# Notebook: a nanobody against a DUF768 domain-containing protein

The target is a DUF768 domain-containing protein from unclassified Bosea.

Target sequence: MSERGVAFVERWIAENISSEDFLEQGVDARFDIFTRSALAAARQSGIPEGEILEEFPDLSSRMAEAVQGAADNELRRQVENDD

Starting nanobody: QVQLVESGGGLVQPGGSLRLSCVASGFTSSNYRMNWFRQAPGKEREFVAGVFVGEDYYYYADSVKGRFTVSRDDAKNTVYLQMNSLKPEDTGVYYCKRHDFDTATSLWGQGTQVTVSS

Modelled complex:
């Protein structure tokens, strides 16, 4: 269990994924691009790819969830602010 | 020091064309995303088109597919938005936004006005 690997990925997501990344039609290539970018950033920070993939065997699915979550949060924010 | 500068906006008749430029300076990363957004008065800023540089992957909002094309000149650190078959609903301030994945930083340009009107 790599606490630093999980923390790195969740921070990367928070810093690099936003509601702007949501397209209703979904584009799987973009989630793979996010995965490769996060793994590259992890290597630059001294965290091996294998350590992250042990915690996230399907990192692209986590990226897809992050994009959807950001889009959902933005919609909720807009509805609350229309009043 | 880093900056993004948009240019190429203007007044054009429906059916016309414009090419916007977004010139970046002071950046060293090849792992970045460059997106175009637009905002009409009284509306929220909306995504138009973008590119994941380094992956050579381009993507477009449905409302502009087939009419707008993103391209780039890496030697000049410039991303272009070619806008053809312009419609009044394309009117707005167009912004480029760069997100650098190596530093997790984003920067907006100041915007360029596009007005499509007869």
């Amino acid at each position: 269990m790599s606490e630093r690997g999980v923390a790195f990925v969740e921070r990367w997501i928070a810093e690099n994924i936003s509601s702007e990344d949501f397209l209703e039609q979904g584009v799987d290539a973009r989630f793979d691009i996010f995965t490769r970018s996060a793994l590259a950033a992890a290597r630059q920070s001294g965290i091996p790819e294998g350590e992250i993939l042990e915690e996230f065997p399907d990192l692209s699915s986590r990226m897809a969830e992050a994009v959807q979550g950001a889009a959902d949060n933005e919609l909720r924010r807009q509805v609350e602010n229309d009043d | 020091q880093v900056q993004l500068v948009e240019s190429g906006g203007g007044l054009v008749q429906p059916g016309g064309s414009l090419r916007l430029s977004c010139v970046a300076s002071g950046f060293t990363s090849s792992n970045y995303r460059m997106n175009w957004f637009r905002q009409a008065p009284g509306k929220e800023r909306e995504f138009v088109a973008g590119v994941f540089v380094g992956e050579d992957y381009y993507y477009y909002a449905d409302s502009v597919k087939g009419r707008f094309t993103v391209s780039r000149d890496d030697a000049k650190n410039t991303v272009y938005l070619q806008m053809n078959s312009l419609k009044p609903e394309d009117t707005g301030v167009y912004y480029c936004k760069r997100h650098d994945f190596d530093t997790a930083t984003s920067l907006w340009g100041q915007g360029t006005q596009v007005t499509v009107s007869s």

Structures and outcomes alike are computed: each verdict below is a predicted change in binding, and nothing was measured. Residues are numbered sequentially along each chain, not by an antibody scheme.

## CDR1 and CDR2: binder positions 33, 52 and 55

The first candidate carried two swaps, R33N in CDR1 and F52W in CDR2. Together they were predicted to destabilize the complex, so the starting design remained the incumbent. There, the binder's Arg33 formed a salt bridge with the target's Asp21, while its Phe52 packed against the target's Arg30, Ile33 and Phe34. The model could not place the new side chains reliably. Asparagine has no charge to offer Asp21, which may have hurt, but the two swaps cannot be separated.

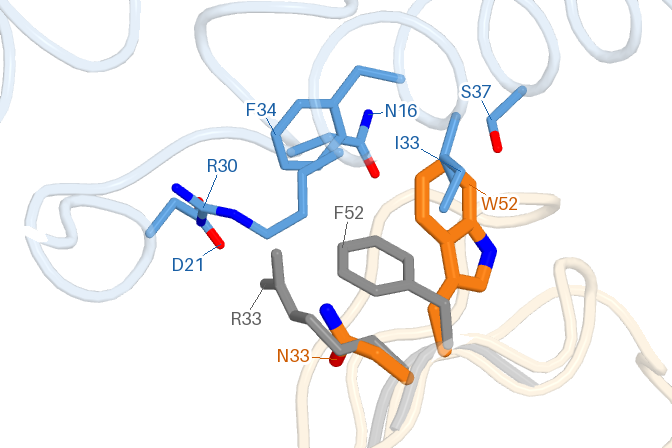
Close-up of R33N/F52W laid onto the earlier design's pose, with old side chains gray, new ones orange, and target residues including Asp21, Ile33 and Phe34 blue. Dashes in these pictures mark polar contacts in a single prediction; the discussion ignores those that don't recur across predictions.

Next came F52Q alone, at the same CDR2 position. It was predicted to bind more weakly than the incumbent, which stayed. Phe52 had been packing on the target's Arg30, Ile33 and Phe34; Gln52 had no dependable modelled position. A polar side chain is probably a poor replacement for an aromatic ring beside Ile33 and Phe34.

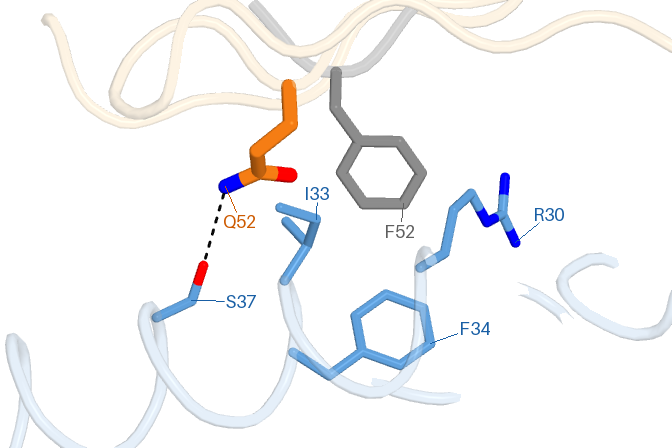
Close-up of F52Q with the target's Arg30, Ile33, Phe34 and Ser37.

The following candidate was E55R, also in CDR2. This swap was expected to hurt binding, and the incumbent was kept. The binder's Glu55 had packed on the target's Ile33 and formed a salt bridge with its Arg36. The arginine's placement was uncertain, but it would bring a second positive charge near Arg36, and repulsion is a likely reason for the loss.

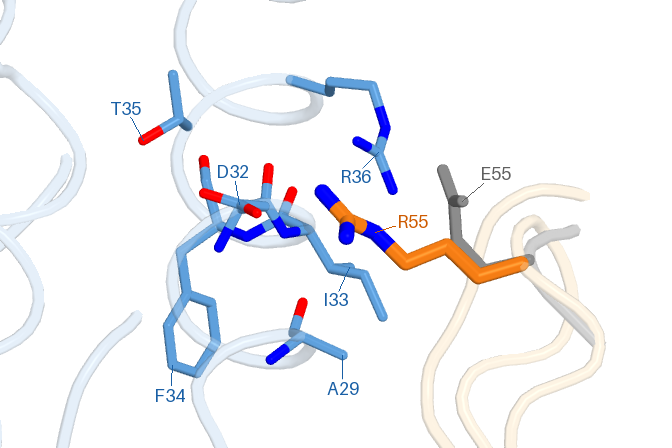
Close-up of E55R laid onto the earlier design's pose, with target residues including Ile33 and Arg36.

Back in CDR1, the next candidate was R33K. It was predicted to bind better than the incumbent and replaced it. Lys33 kept the salt bridge that Arg33 had made with the target's Asp21, so the positive charge was preserved. The listed contact is the same before and after, and does not explain why lysine came out ahead.

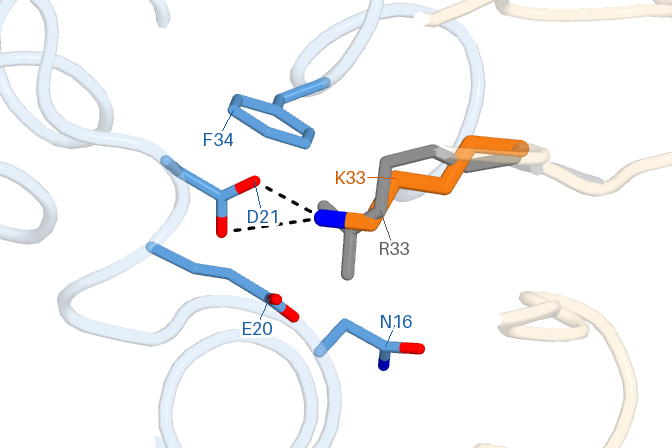
Close-up of R33K with the target's Asn16, Glu20, Asp21 and Phe34.

## CDR3, and CDR1 beside Lys33

Two CDR3 swaps arrived together, H99Y and A104N. The pair was predicted to bind much more weakly, and the Lys33 design stayed in place. In that incumbent, the binder's His99 hydrogen-bonded to and packed on the target's Asn16, while Ala104 packed on the target's Glu15. Neither replacement could be positioned with confidence. Both are larger than the residues they replaced, so crowding is possible, though the blame cannot be divided.

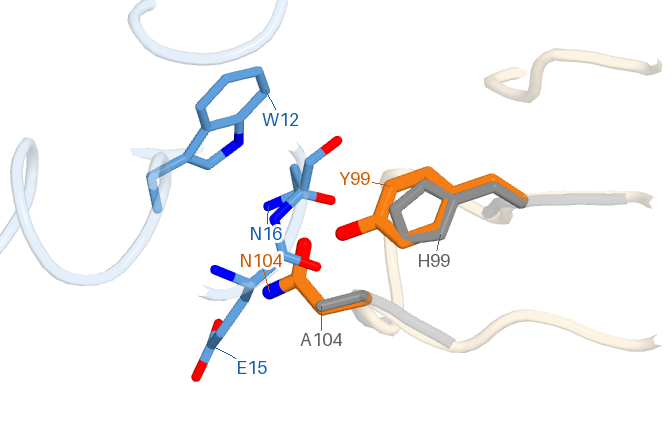
Close-up of H99Y/A104N laid onto the earlier design's pose, with the target's Trp12, Glu15 and Asn16.

The next candidate paired Y32F with K33I, neighbors in CDR1. It was predicted to destabilize the complex severely and was not carried forward. Tyr32 had no steady contact with the target, whereas Lys33 held the salt bridge to the target's Asp21. Isoleucine cannot carry that charge, a plausible source of the damage, although the model gave no trustworthy placement and Y32F was never tried alone.

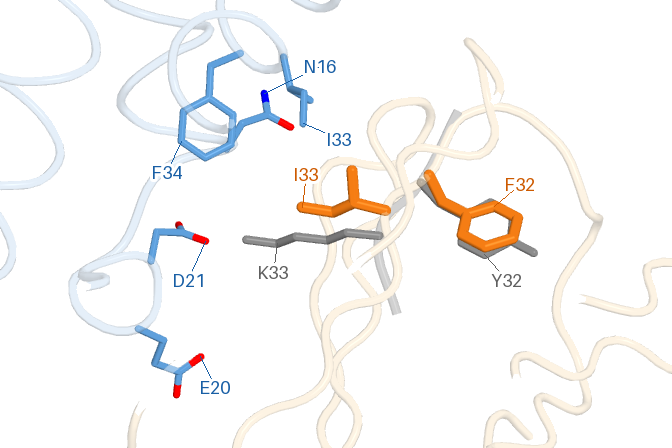
Close-up of Y32F/K33I with target residues including Glu20, Asp21 and Phe34.

Three swaps followed in one candidate: F52L and Y59R in CDR2, and F101Y in CDR3. Binding was predicted to diminish, leaving the incumbent unchanged. Before the swaps, the binder's Phe52 packed on the target's Arg30, Ile33 and Phe34, Tyr59 on Arg30, and Phe101 on Trp12, Asn16 and Phe34. None of the new side chains settled into a reliable position. Arg59 may have met repulsion from the target's Arg30, but nothing here isolates it.

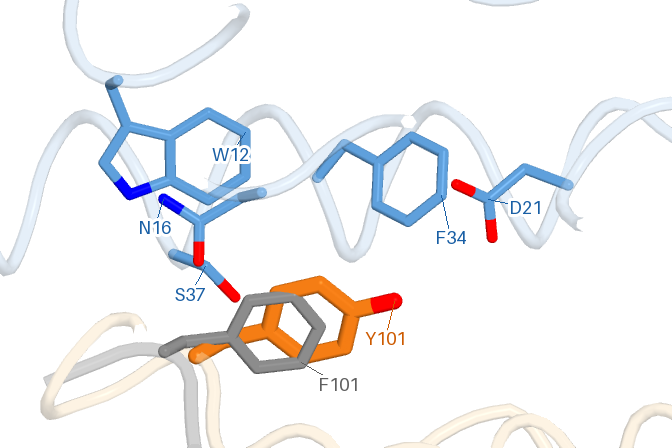
Close-up of F101Y with target residues including Trp12, Asn16 and Phe34.

## The edge of CDR1, and CDR2 positions 52 and 59

N31R, in CDR1, made up the next candidate. It was predicted to bind about as well as the incumbent, which was retained. Asn31 had only grazed the target's Ser37; Arg31 packed on the target's Ala40 instead. One minor contact appears to have been traded for another.

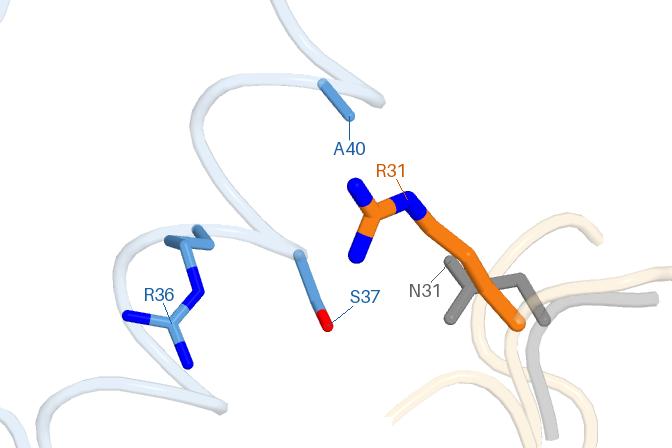
Close-up of N31R with the target's Arg36, Ser37 and Ala40.

Then came F52Y in CDR2. The prediction was level with the incumbent, so the swap was not adopted. Tyr52 kept the packing of Phe52 on the target's Arg30, Ile33 and Phe34 and added a hydrogen bond to its Asp21. Elsewhere, the binder's Tyr59 lost its packing on Arg30. That loss may have offset the new bond.

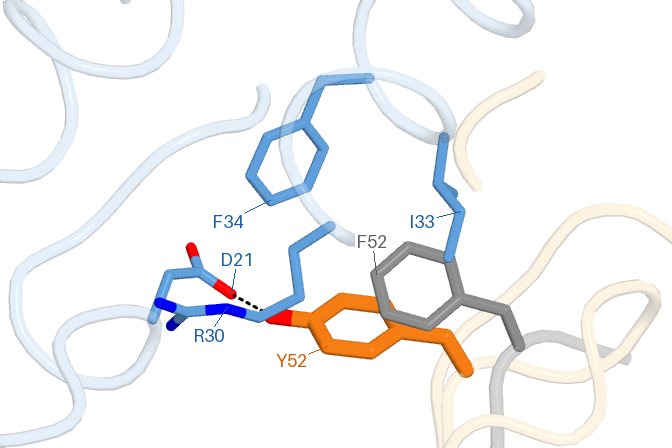
Close-up of F52Y with the target's Asp21, Arg30, Ile33 and Phe34.

Another candidate joined Y59R in CDR2 to H99T in CDR3. The combination was predicted to bind worse, and the incumbent held. Tyr59 had packed on the target's Arg30, and His99 had both hydrogen-bonded to and packed on its Asn16. The variant's contacts could not be modelled reliably. Threonine is smaller than histidine and may have reached Asn16 less well, but the contribution of each swap is unknown.

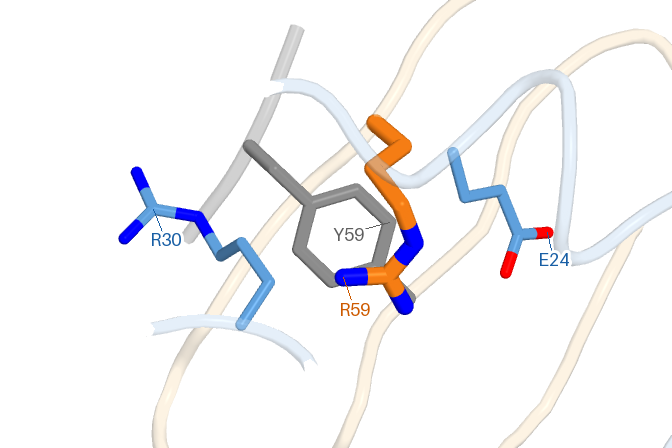
Close-up of Y59R with the target's Glu24 and Arg30.

N31T returned to the CDR1 edge. No real change in binding was predicted, and the incumbent stayed. Asn31's slight touch on the target's Ser37 disappeared, and Thr31 made no steady contact of its own. With so little contact to begin with, there was probably little to lose.

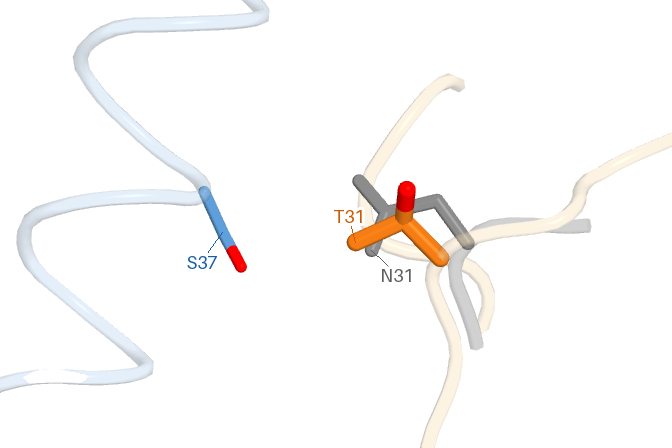
Close-up of N31T with the target's Ser37.

## Tyr57 and the CDR3 contacts

The next candidate combined K33A in CDR1, Y57L in CDR2 and F101L in CDR3. It was predicted to be far worse for binding and was set aside. The incumbent's Lys33 paired with the target's Asp21, Tyr57 packed on Ala29, Arg30 and Ile33, and Phe101 packed on Trp12, Asn16 and Phe34. The variant's placement was too uncertain to read contacts from. Together the swaps removed a charge and two aromatic rings, a likely but undivided cost.

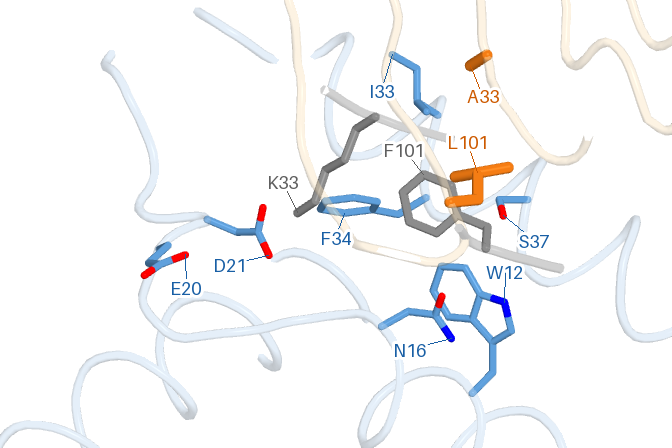
Close-up of K33A/F101L with target residues including Trp12, Asp21 and Phe34.

E55D and Y57N in CDR2 were then combined with H99L in CDR3. This trio was expected to hurt binding badly, so the incumbent remained. It gave up Glu55's packing on the target's Ile33 and salt bridge with Arg36, Tyr57's packing on Ala29, Arg30 and Ile33, and His99's contacts with Asn16, with no dependable new arrangement. Aspartate keeps the negative charge, so the losses at 57 and 99 look more suspect, but this candidate cannot settle that.

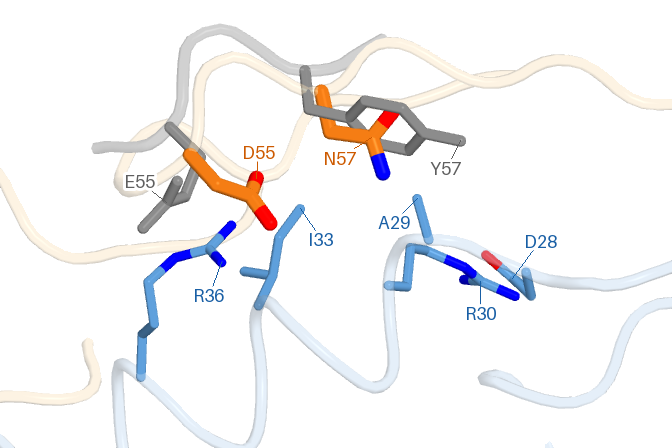
Close-up of E55D/Y57N laid onto the earlier design's pose, with target residues including Ala29, Ile33 and Arg36.

H99F followed as a single CDR3 swap. It was predicted to weaken binding greatly, and the incumbent was unchanged. His99 had hydrogen-bonded to the target's Asn16 while packing on it. Phenylalanine's side chain cannot form such a bond, which probably explains part of the drop; its own position was poorly defined.

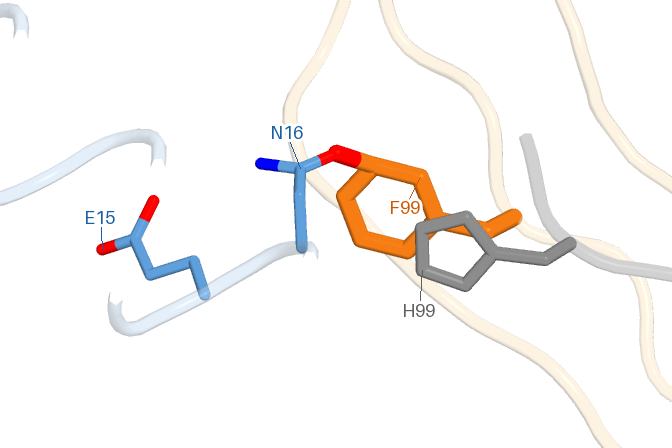
Close-up of H99F with the target's Glu15 and Asn16.

Y57V in CDR2 was next, together with D100V and A104R in CDR3. The complex was predicted to be strongly destabilized, and the incumbent stayed. Tyr57 had packed on the target's Ala29, Arg30 and Ile33, Ala104 had packed on Glu15, and Asp100 had hardly met Asn16. No new contact could be assigned with confidence. Valine lacks tyrosine's ring and so offers less surface for packing, but three swaps changed at once.

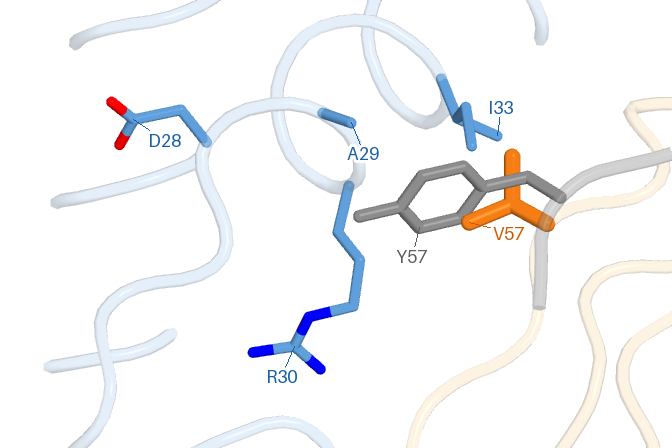
Close-up of Y57V with the target's Asp28, Ala29, Arg30 and Ile33.

## CDR2 and CDR3 together

The next candidate paired E55D in CDR2 with H99K in CDR3. It was predicted to bind more tightly and became the new incumbent. Asp55 retained the packing on the target's Ile33 and the salt bridge with Arg36. Lys99 still packed on Asn16 and now hydrogen-bonded to the backbone of Glu15. Elsewhere, the binder's Asn31 gained contacts with Ser37 and Lys33 a salt bridge with Glu20, while Lys97 lost its packing on Glu20. A positive charge plausibly suits the area near Glu15, but the two swaps were not separated.

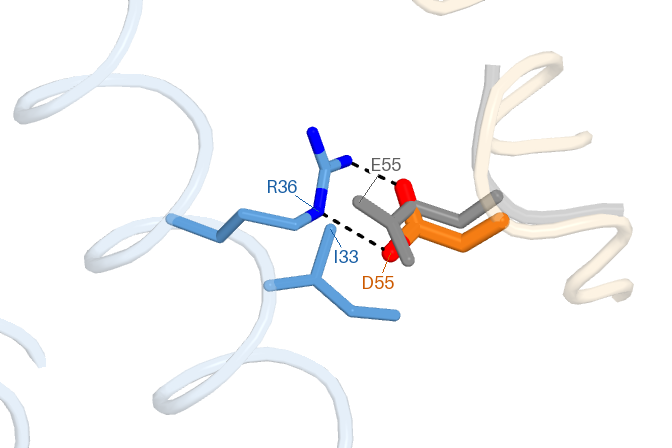
Close-up of E55D with the target's Ile33 and Arg36.

Y59A, in CDR2, was tried on that design. It was predicted to diminish binding severely, and the incumbent was kept. Tyr59 had packed on the target's Leu23; Ala59 made no steady contact. Losing a large aromatic side chain fits the direction, though one lost contact hardly accounts for the size of the effect.

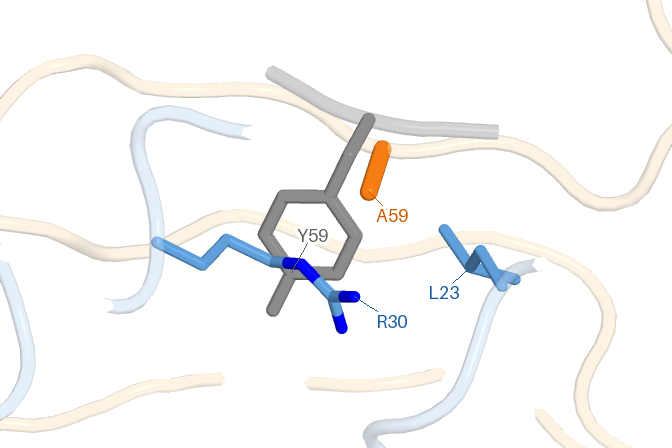
Close-up of Y59A with the target's Leu23 and Arg30.

Another candidate brought G54L and D55Q in CDR2 together with F101Y in CDR3. The set was predicted to boost binding greatly and became the incumbent. Gln55 gave up the salt bridge with the target's Arg36 but packed on it and on Ile33, and hydrogen-bonded to Ser37 and the backbone of Ile33. Leu54 made only light contact with the target. Tyr101 kept Phe101's contacts with Trp12, Asn16, Phe34 and Ser37. The pose also shifted: the binder's Lys33 exchanged its Glu20 salt bridge for one with Glu24, Asn35 hydrogen-bonded to Glu24, and Phe47 packed on Gln25, while Tyr57 lost Arg30. The extra polar contacts may have helped, but no single swap can be credited.

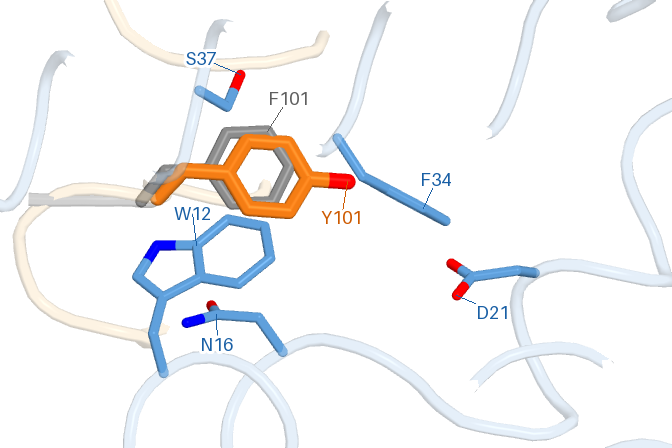
Close-up of F101Y with target residues including Trp12, Asn16, Phe34 and Ser37.

## The best design and its whole interface

That last candidate was the overall best, predicted to bind far better than the starting nanobody. It carries R33K, G54L, E55Q, H99K and F101Y.

Best design: QVQLVESGGGLVQPGGSLRLSCVASGFTSSNYKMNWFRQAPGKEREFVAGVFVLQDYYYYADSVKGRFTVSRDDAKNTVYLQMNSLKPEDTGVYYCKRKDYDTATSLWGQGTQVTVSS

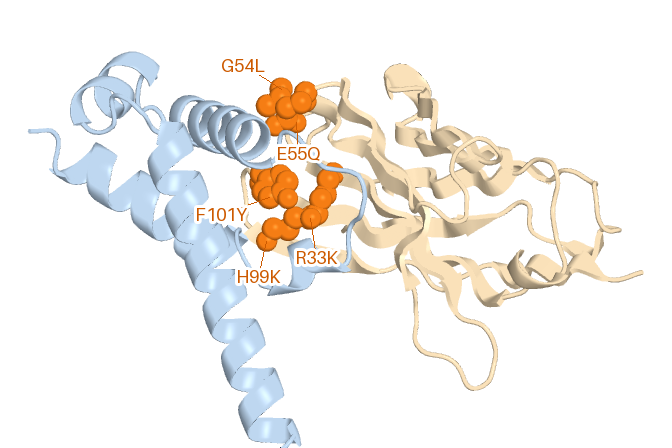
The whole final complex, with the target pale blue, the binder pale orange, and side chains that differ from the start shown as orange spheres.

## What this target wants from a binder

The predictions favor a positive charge at binder position 33, facing the target's Asp21 and Glu24, with lysine ahead of arginine. Uncharged replacements there appeared only in losing combinations. Position 52 favors an aromatic side chain: phenylalanine and tyrosine were level, and glutamine alone was worse.

Position 55 should avoid arginine, near the target's Arg36. Glutamate, aspartate and glutamine all occurred in incumbents, so a negative charge does not seem essential. Tyrosine is the safer choice at 57 and 59. Alanine at 59 was very costly by itself, while every replacement at 57 came with other swaps.

In CDR3, lysine at 99 belongs to the best design, and phenylalanine there was strongly unfavorable. Position 101 suits an aromatic ring against the target's Trp12 and Phe34, although its swaps were never isolated. Small Ala104 is best left alone, since larger residues there appeared only in losing sets. Position 31 tolerated change, and the value of Leu54 remains unresolved.